# Nanobody recognition of a surfactin synthase carrier domain

The target was the carrier domain of surfactin synthase subunit 1 from Bacillus subtilis.

Target sequence: APRNGTEQKVADIWAQVLQAEQVGAYDHFFDIGGHSLAGMKMLALVHQELGVELSLKDLFQSPTVEGLAQVIASAE

Starting nanobody, numbered sequentially rather than by an antibody scheme: QVQLQESGGGSVQAGGSLRLSCVASGSFRSILMYDWYRQAPGKQRELVAGINDRGRTNYGDFVKGRFTISRDNAKNTVYLQMDSLKPEDTAVYYCAATALDYDGDVRLYWGHGTQVTVSS

Computed backbone of the complex, before any changes:
């Protein structure tokens, strides 16, 4: 189960963007179907839904749901 | 900065094959991911194939099994082998690269596109 609301929201966004049934907290974006445009779309949705502006650098440095959720929480 | 140059596009009859190439040049530390996209007139740009720096690949649902992406890191080149081509594969094919630049930032770069035309 998601450990917090941010991880759940990130996982939901990833599932939507990647058209995946489920996304685990430790799944790596680029190992489960991610690609450059999907990454940009994902970052845009994070900004739209969570109010945090992230970059491709953030995604590549923290490419798991858990990792990106921590980046999002720190940017708050 | 990264410049991307596609080649290998052209016209082919249905059932034929083409091999696209895209060479990355300029100043960059490494290429983290290459992608091929395509866009037919009046349609949205869609993923054809992607390959990350660990060799993991993905493919758009419509091309699975017919196309193969590969990369040659020594040449900073990504390839798309396109077999069993169909008229509906007709589109402009774009190379994209996500690069780690020397300043430590990560940026997305696009090629100019190459036309692929498949006639019956």
């Amino acid at each position: 189960a998601p450990r917090n609301g941010t991880e759940q929201k990130v996982a939901d966004i990833w599932a939507q963007v990647l058209q995946a049934e489920q996304v685990g907290a430790y799944d790596h974006f680029f190992d489960i179907g991610g690609h450059s445009l999907a990454g940009m779309k994902m970052l845009a949705l994070v900004h739209q839904e969570l109010g945090v502006e992230l970059s491709l650098k953030d995604l590549f440095q923290s490419p798991t749901v858990e990792g990106l959720a921590q980046v999002i929480a720190s940017a708050e | 900065q990264v410049q991307l140059q596609e080649s290998g596009g052209g016209s082919v009859q249905a059932g034929g094959s083409l091999r696209l190439s895209c060479v990355a040049s300029g100043s960059f530390r490494s290429i983290l991911m290459y992608d091929w996209y395509r866009q037919a007139p009046g349609k949205q740009r869609e993923l054809v194939a992607g390959i990350n720096d660990r060799g993991r690949t993905n493919y758009g649902d419509f091309v699975k099994g017919r196309f193969t992406i590969s990369r040659d890191n020594a040449k900073n080149t990504v390839y798309l082998q396109m077999d069993s081509l169909k008229p509906e594969d007709t589109a402009v094919y774009y190379c994209a690269a996500t690069a780690l630049d020397y300043d430590g930032d990560v940026r997305l770069y696009w090629g100019h596109g190459t036309q692929v035309t498949v006639s019956s």

All structures and binding effects described here were computed, and none was measured.

1. The mutations L32R, D105S and V106I were predicted to impair binding relative to the starting nanobody, the initial running best. In CDR1, R32 still lay against target F60, while in CDR3, I106 retained valine's contacts with target L56, K57 and F60. Only a marginal contact between position 105 and target K57 disappeared, leaving the decline without a clear explanation.

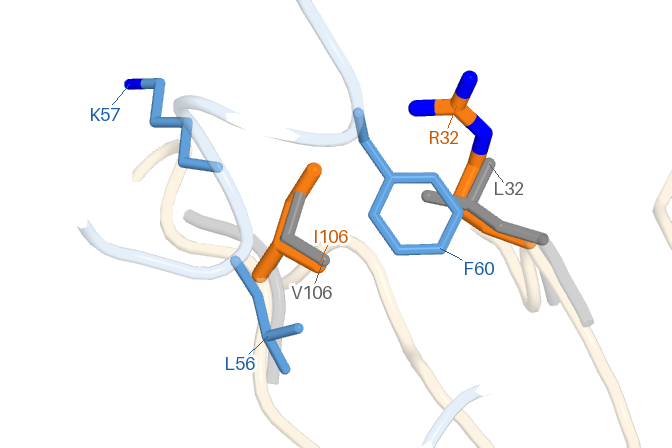
V106I and L32R beside target L56, K57 and F60, with old side chains gray, new ones orange and target residues blue. These views use one predicted model apiece and draw its polar contacts as dashes; the description keeps to bonds found in a majority of the models.

2. With L32W, D35L and G104E, predicted affinity fell sharply, and no reliable complex emerged. D35 in CDR1 had hydrogen-bonded to target S36, including its backbone, which a leucine side chain cannot do. Added bulk at 32 or at 104 in CDR3 may also have contributed.

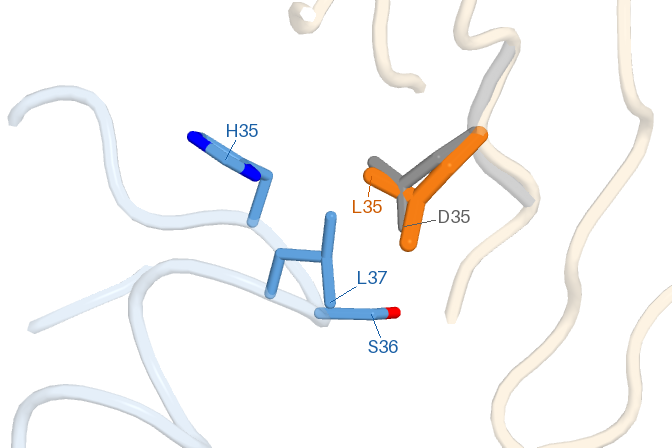
D35L, laid onto the earlier design's pose, near target H35, S36 and L37.

3. Combining R56D and R107K decreased predicted affinity. R56 in CDR2 had formed a salt bridge and a backbone hydrogen bond with target D31. Aspartate instead set like charges close together, a likely penalty, whereas position 107 in CDR3 remained peripheral.

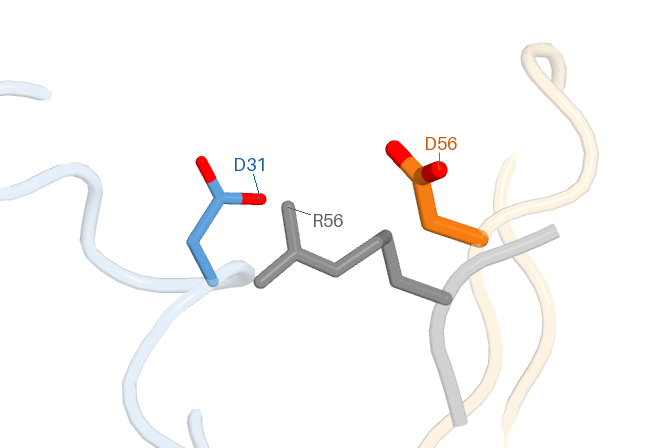
R56D beside target D31.

4. The variant carrying R54M, N58G and D105E was predicted to impair binding severely and could not be placed with confidence. It removed the CDR2 side chains responsible for a salt bridge to target D31 (R54) and a hydrogen bond to the backbone of target G34 (N58), plausibly loosening that loop's hold.

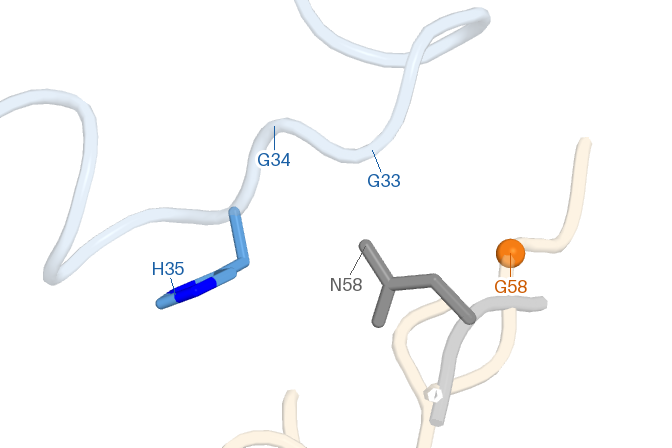
N58G near target G33, G34 and H35.

5. L32A and T98S left predicted affinity essentially unchanged, and the running best stood. Both smaller residues still reached target F60, and S98 in CDR3 preserved the hydrogen bond to target S36. The binder's M33 also gained contact with target F60, perhaps offsetting the lost bulk.

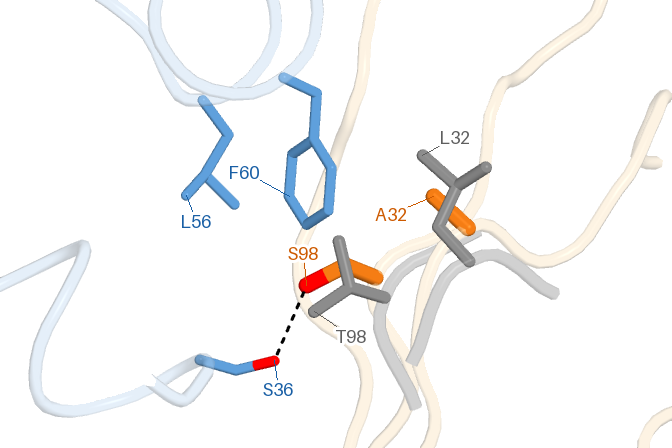
T98S and L32A with target S36, L56 and F60.

6. Introducing L32Y and M33V made no appreciable difference to predicted binding, and neither was kept. Y32 met target F60 as leucine had. V33 in CDR1 stayed against target F30 but exchanged target H35 for F60, suggesting that this aromatic patch could accommodate different nonpolar shapes.

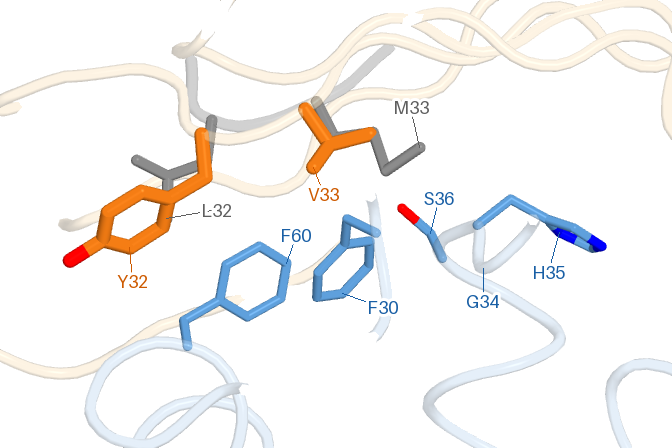
M33V and L32Y with target F30, H35 and F60.

7. R56K, T98L and V106I together were predicted to improve binding, and this variant became the running best. L98 gave up the hydrogen bond to target S36 but lay against target F30, S36 and F60, possibly burying more nonpolar surface. I106 reproduced valine's contacts, and K56 touched target D31 without arginine's polar bonds. The binder's N52 gained hydrogen bonds to target D31 and the F30 backbone, so the benefit could not be assigned to one site.

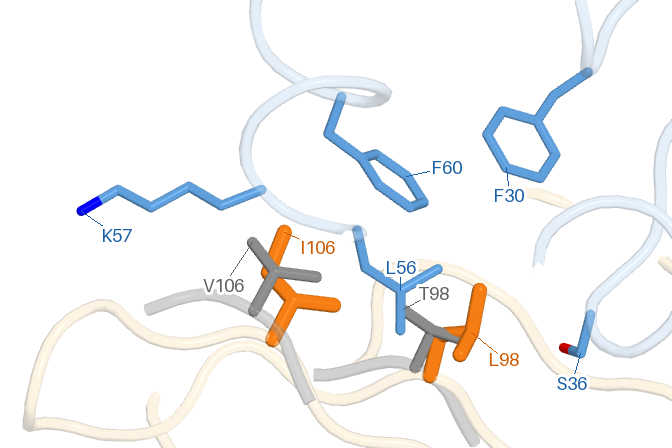
T98L and V106I with target F30, S36, L56, K57 and F60.

8. Predicted affinity decreased with L32P, R54Y and G104N. In the running best, R54 had hydrogen-bonded to target H28 and paired with target D31, whereas Y54 here only grazed H28. The binder's N52 also lost its hydrogen bonds. P32 still met target F60, although proline might have constrained CDR1, and position 104 remained marginal.

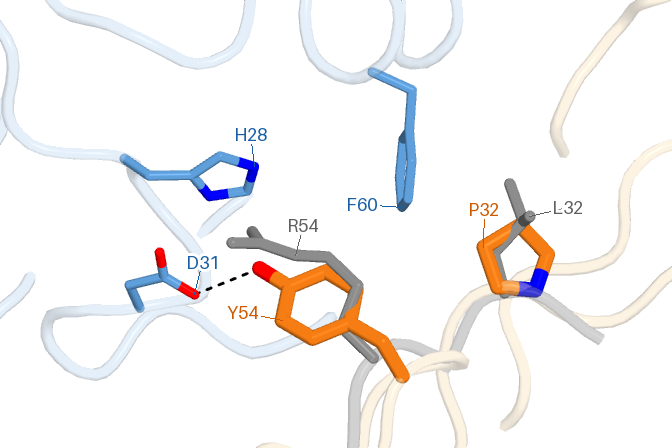
R54Y and L32P with target H28, D31 and F60.

9. K56Y with L98H produced a large drop in predicted affinity and no dependable binding geometry. Tyrosine removed a positive charge near target D31, while histidine put a polar ring where leucine had fitted among target F30, S36 and F60. Either could have been disruptive.

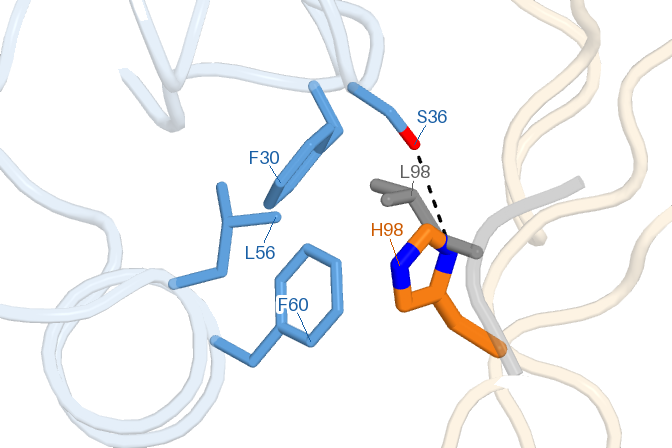
L98H near target F30, S36, L56 and F60.

10. The combination of R54Q, L98V and L108F was predicted to impair binding. Q54 lost hold of target H28 and D31, and the shorter V98 no longer reached target F30. Closer packing of F108, in CDR3, against target S36 and M40 apparently did not compensate, nor did a new salt bridge from K56 to target D31.

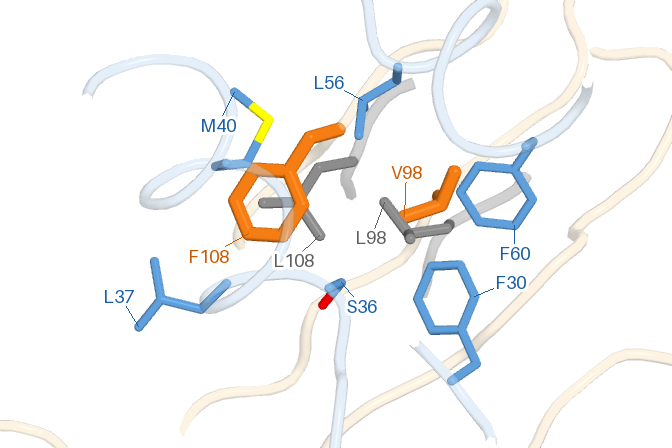
L98V and L108F with target F30, S36, M40 and F60.

11. M33L and L98I increased predicted affinity, and both passed into the running best. L33 retained methionine's contacts with target F30 and H35. I98 traded target F30 for L56 while still meeting S36 and F60, and the binder's L108 settled against target M40. A better nonpolar fit may have outweighed the loss of the N52 hydrogen bonds.

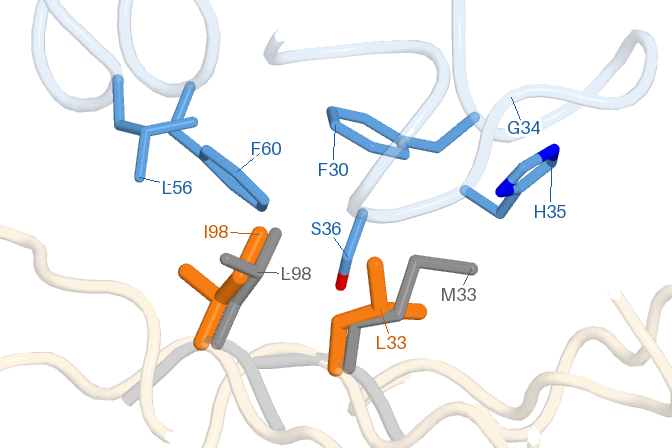
L98I and M33L with target F30, H35, S36, L56 and F60.

12. R54E and I98Q were predicted to impair binding. Glutamate, carrying the same charge as target D31, abolished the salt bridge and found no lasting partner. Q98 hydrogen-bonded to target S36 but lost target F60, probably a poor exchange beside an aromatic surface.

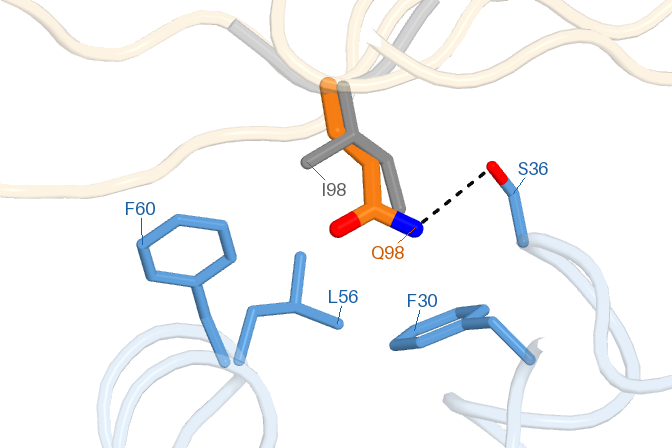
I98Q with target F30, S36, L56 and F60.

13. Pairing L33A with I98L lowered predicted affinity markedly. A33 was too short to maintain contact with target F30 and H35, whereas L98 touched the same residues as isoleucine. Since leucine at 98 had served in an earlier running best, the space vacated at 33 was the likelier cause.

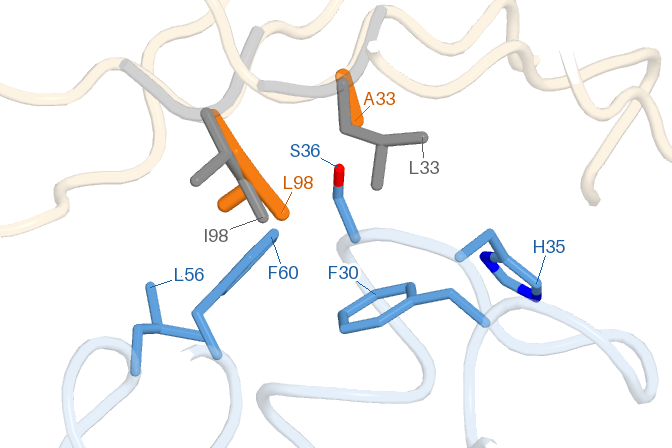
I98L and L33A with target F30, H35, S36, L56 and F60.

14. N52T and R54Y were predicted to improve binding and were carried forward in the running best. Y54 replaced the salt bridge with a hydrogen bond to target D31 and rested against target H28, while T52, in CDR2, only skirted target F30. Tyrosine had not engaged in this way in variant 8, so its value seemed to depend on the accompanying residues.

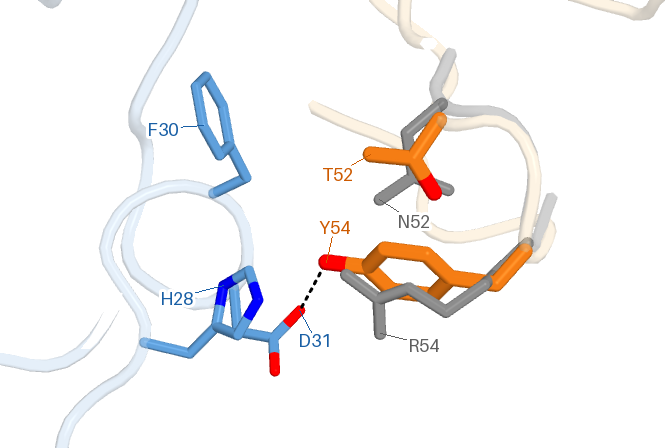
R54Y and N52T with target H28, F30 and D31.

15. Under L33R and I106E, predicted affinity decreased greatly, and the binding mode became uncertain. L33 had sat against target F30, H35 and F60, and I106 against target L56, K57 and F60. Partly burying charges on these largely nonpolar surfaces was probably costly, even with target K57 available to glutamate.

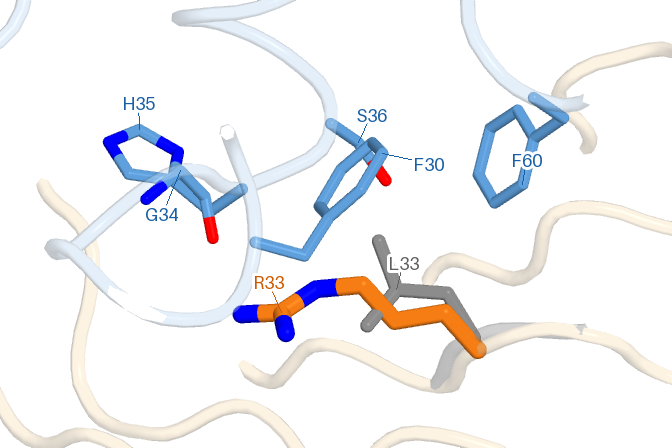
L33R, laid onto the earlier design's pose, near target F30, H35 and F60.

16. The T52V and N58S variant was predicted to impair binding. V52 made firmer contact with target F30, but S58 lost the packing and backbone hydrogen bond that asparagine had made with target G33. Serine was probably too short to reach this exposed stretch of main chain.

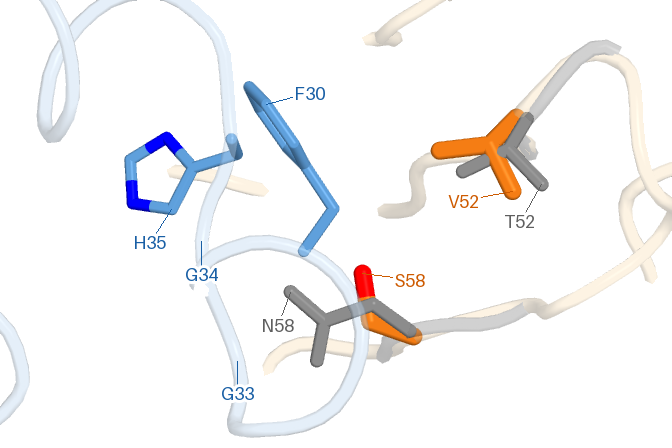
N58S and T52V with target F30, G33, G34 and H35.

17. L32V, Y54S and L108N brought a steep decline in predicted affinity, with no trustworthy model of the complex. Serine removed the ring that had reached target H28 and D31, and asparagine placed a polar group where leucine had met target M40. These seemed likelier causes than L32V, given the earlier tolerance of alanine at 32.

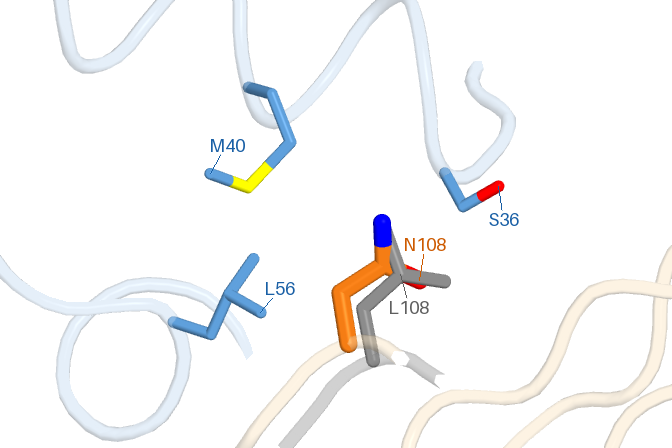
L108N near target S36, M40 and L56.

18. Together, L33Q, D35E and I106F were predicted to impair binding substantially. Q33 kept target F30 but lost H35 and F60. E35 preserved the hydrogen bonds to target S36, and F106 extended its contacts to target Q61. However, the binder's Y37, Y54 and N58 all lost some packing, suggesting that the larger side chains or the polar Q33 had disturbed the overall fit.

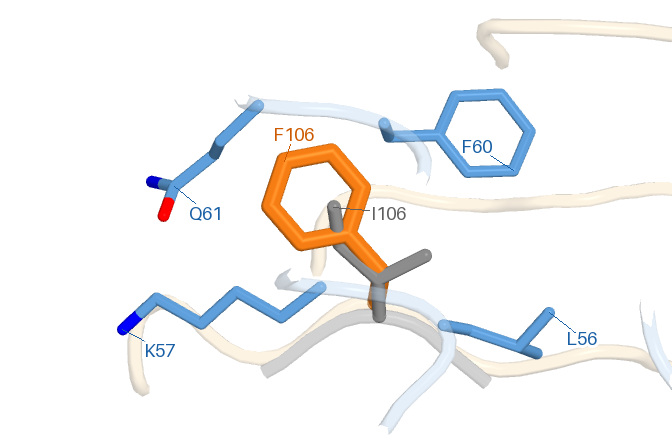
I106F with target L56, K57, F60 and Q61.

19. With G104S and L108H, predicted affinity decreased. S104 kept glycine's backbone hydrogen bond to target K57, and H108 added a hydrogen bond to target S36 while still meeting M40. Yet the binder's L33 lost target F60 and its I98 lost target L56, so the new polar bond may have come at the expense of nonpolar packing.

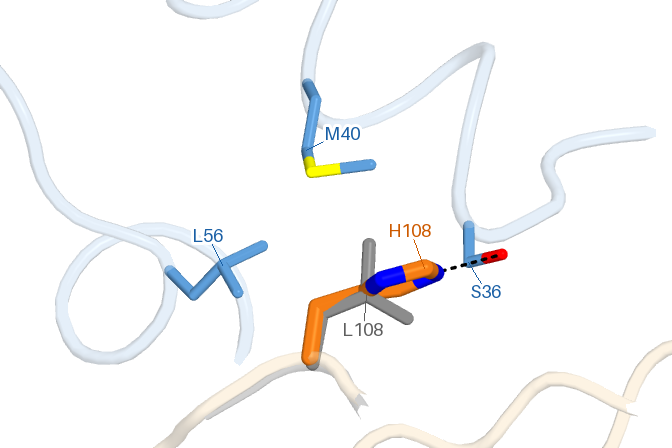
L108H with target S36, M40 and L56.

The best design overall was variant 14, predicted to bind far better than the starting nanobody and modelled with a confident interface. It carried M33L, N52T, R54Y, R56K, T98I and V106I.

Final sequence: QVQLQESGGGSVQAGGSLRLSCVASGSFRSILLYDWYRQAPGKQRELVAGITDYGKTNYGDFVKGRFTISRDNAKNTVYLQMDSLKPEDTAVYYCAAIALDYDGDIRLYWGHGTQVTVSS

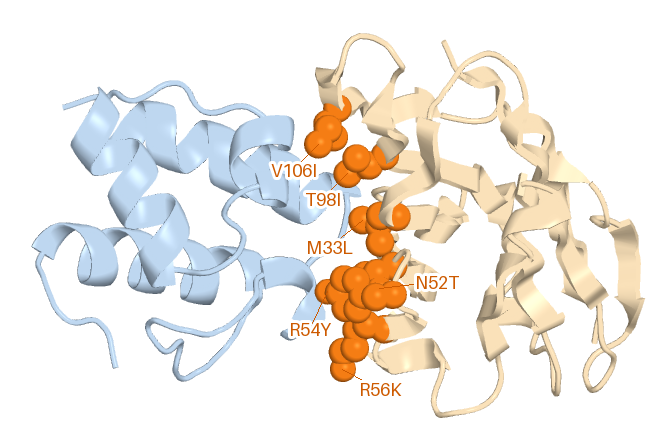
The final complex, with the target pale blue, the binder pale orange and side chains differing from the start shown as orange spheres.

The predictions favored medium-sized aliphatic side chains over the target's F30, M40, L56 and F60: leucine at binder positions 33 and 108, isoleucine or leucine at 98, and isoleucine or valine at 106. Position 32 was more permissive, with alanine and tyrosine appearing in neutral variants.

Beside this nonpolar core, the favored designs retained binder D35 and framework Y37 for hydrogen bonds to the target's H35–L37 segment, flanked by framework L47 and W110. They also kept N58 and G104 for hydrogen bonds to target G33 and K57, respectively. Near target D31, the preference was for lysine or arginine at 56 and a long hydrogen-bond donor at 54, either arginine or, alongside T52, tyrosine.

The predictions argued against acidic residues facing target D31, charged or strongly polar groups at binder positions 33, 98, 106 and 108, and shortening 33 to alanine or 58 to serine or glycine. Because every variant combined mutations, these preferences remained inferences about the individual positions.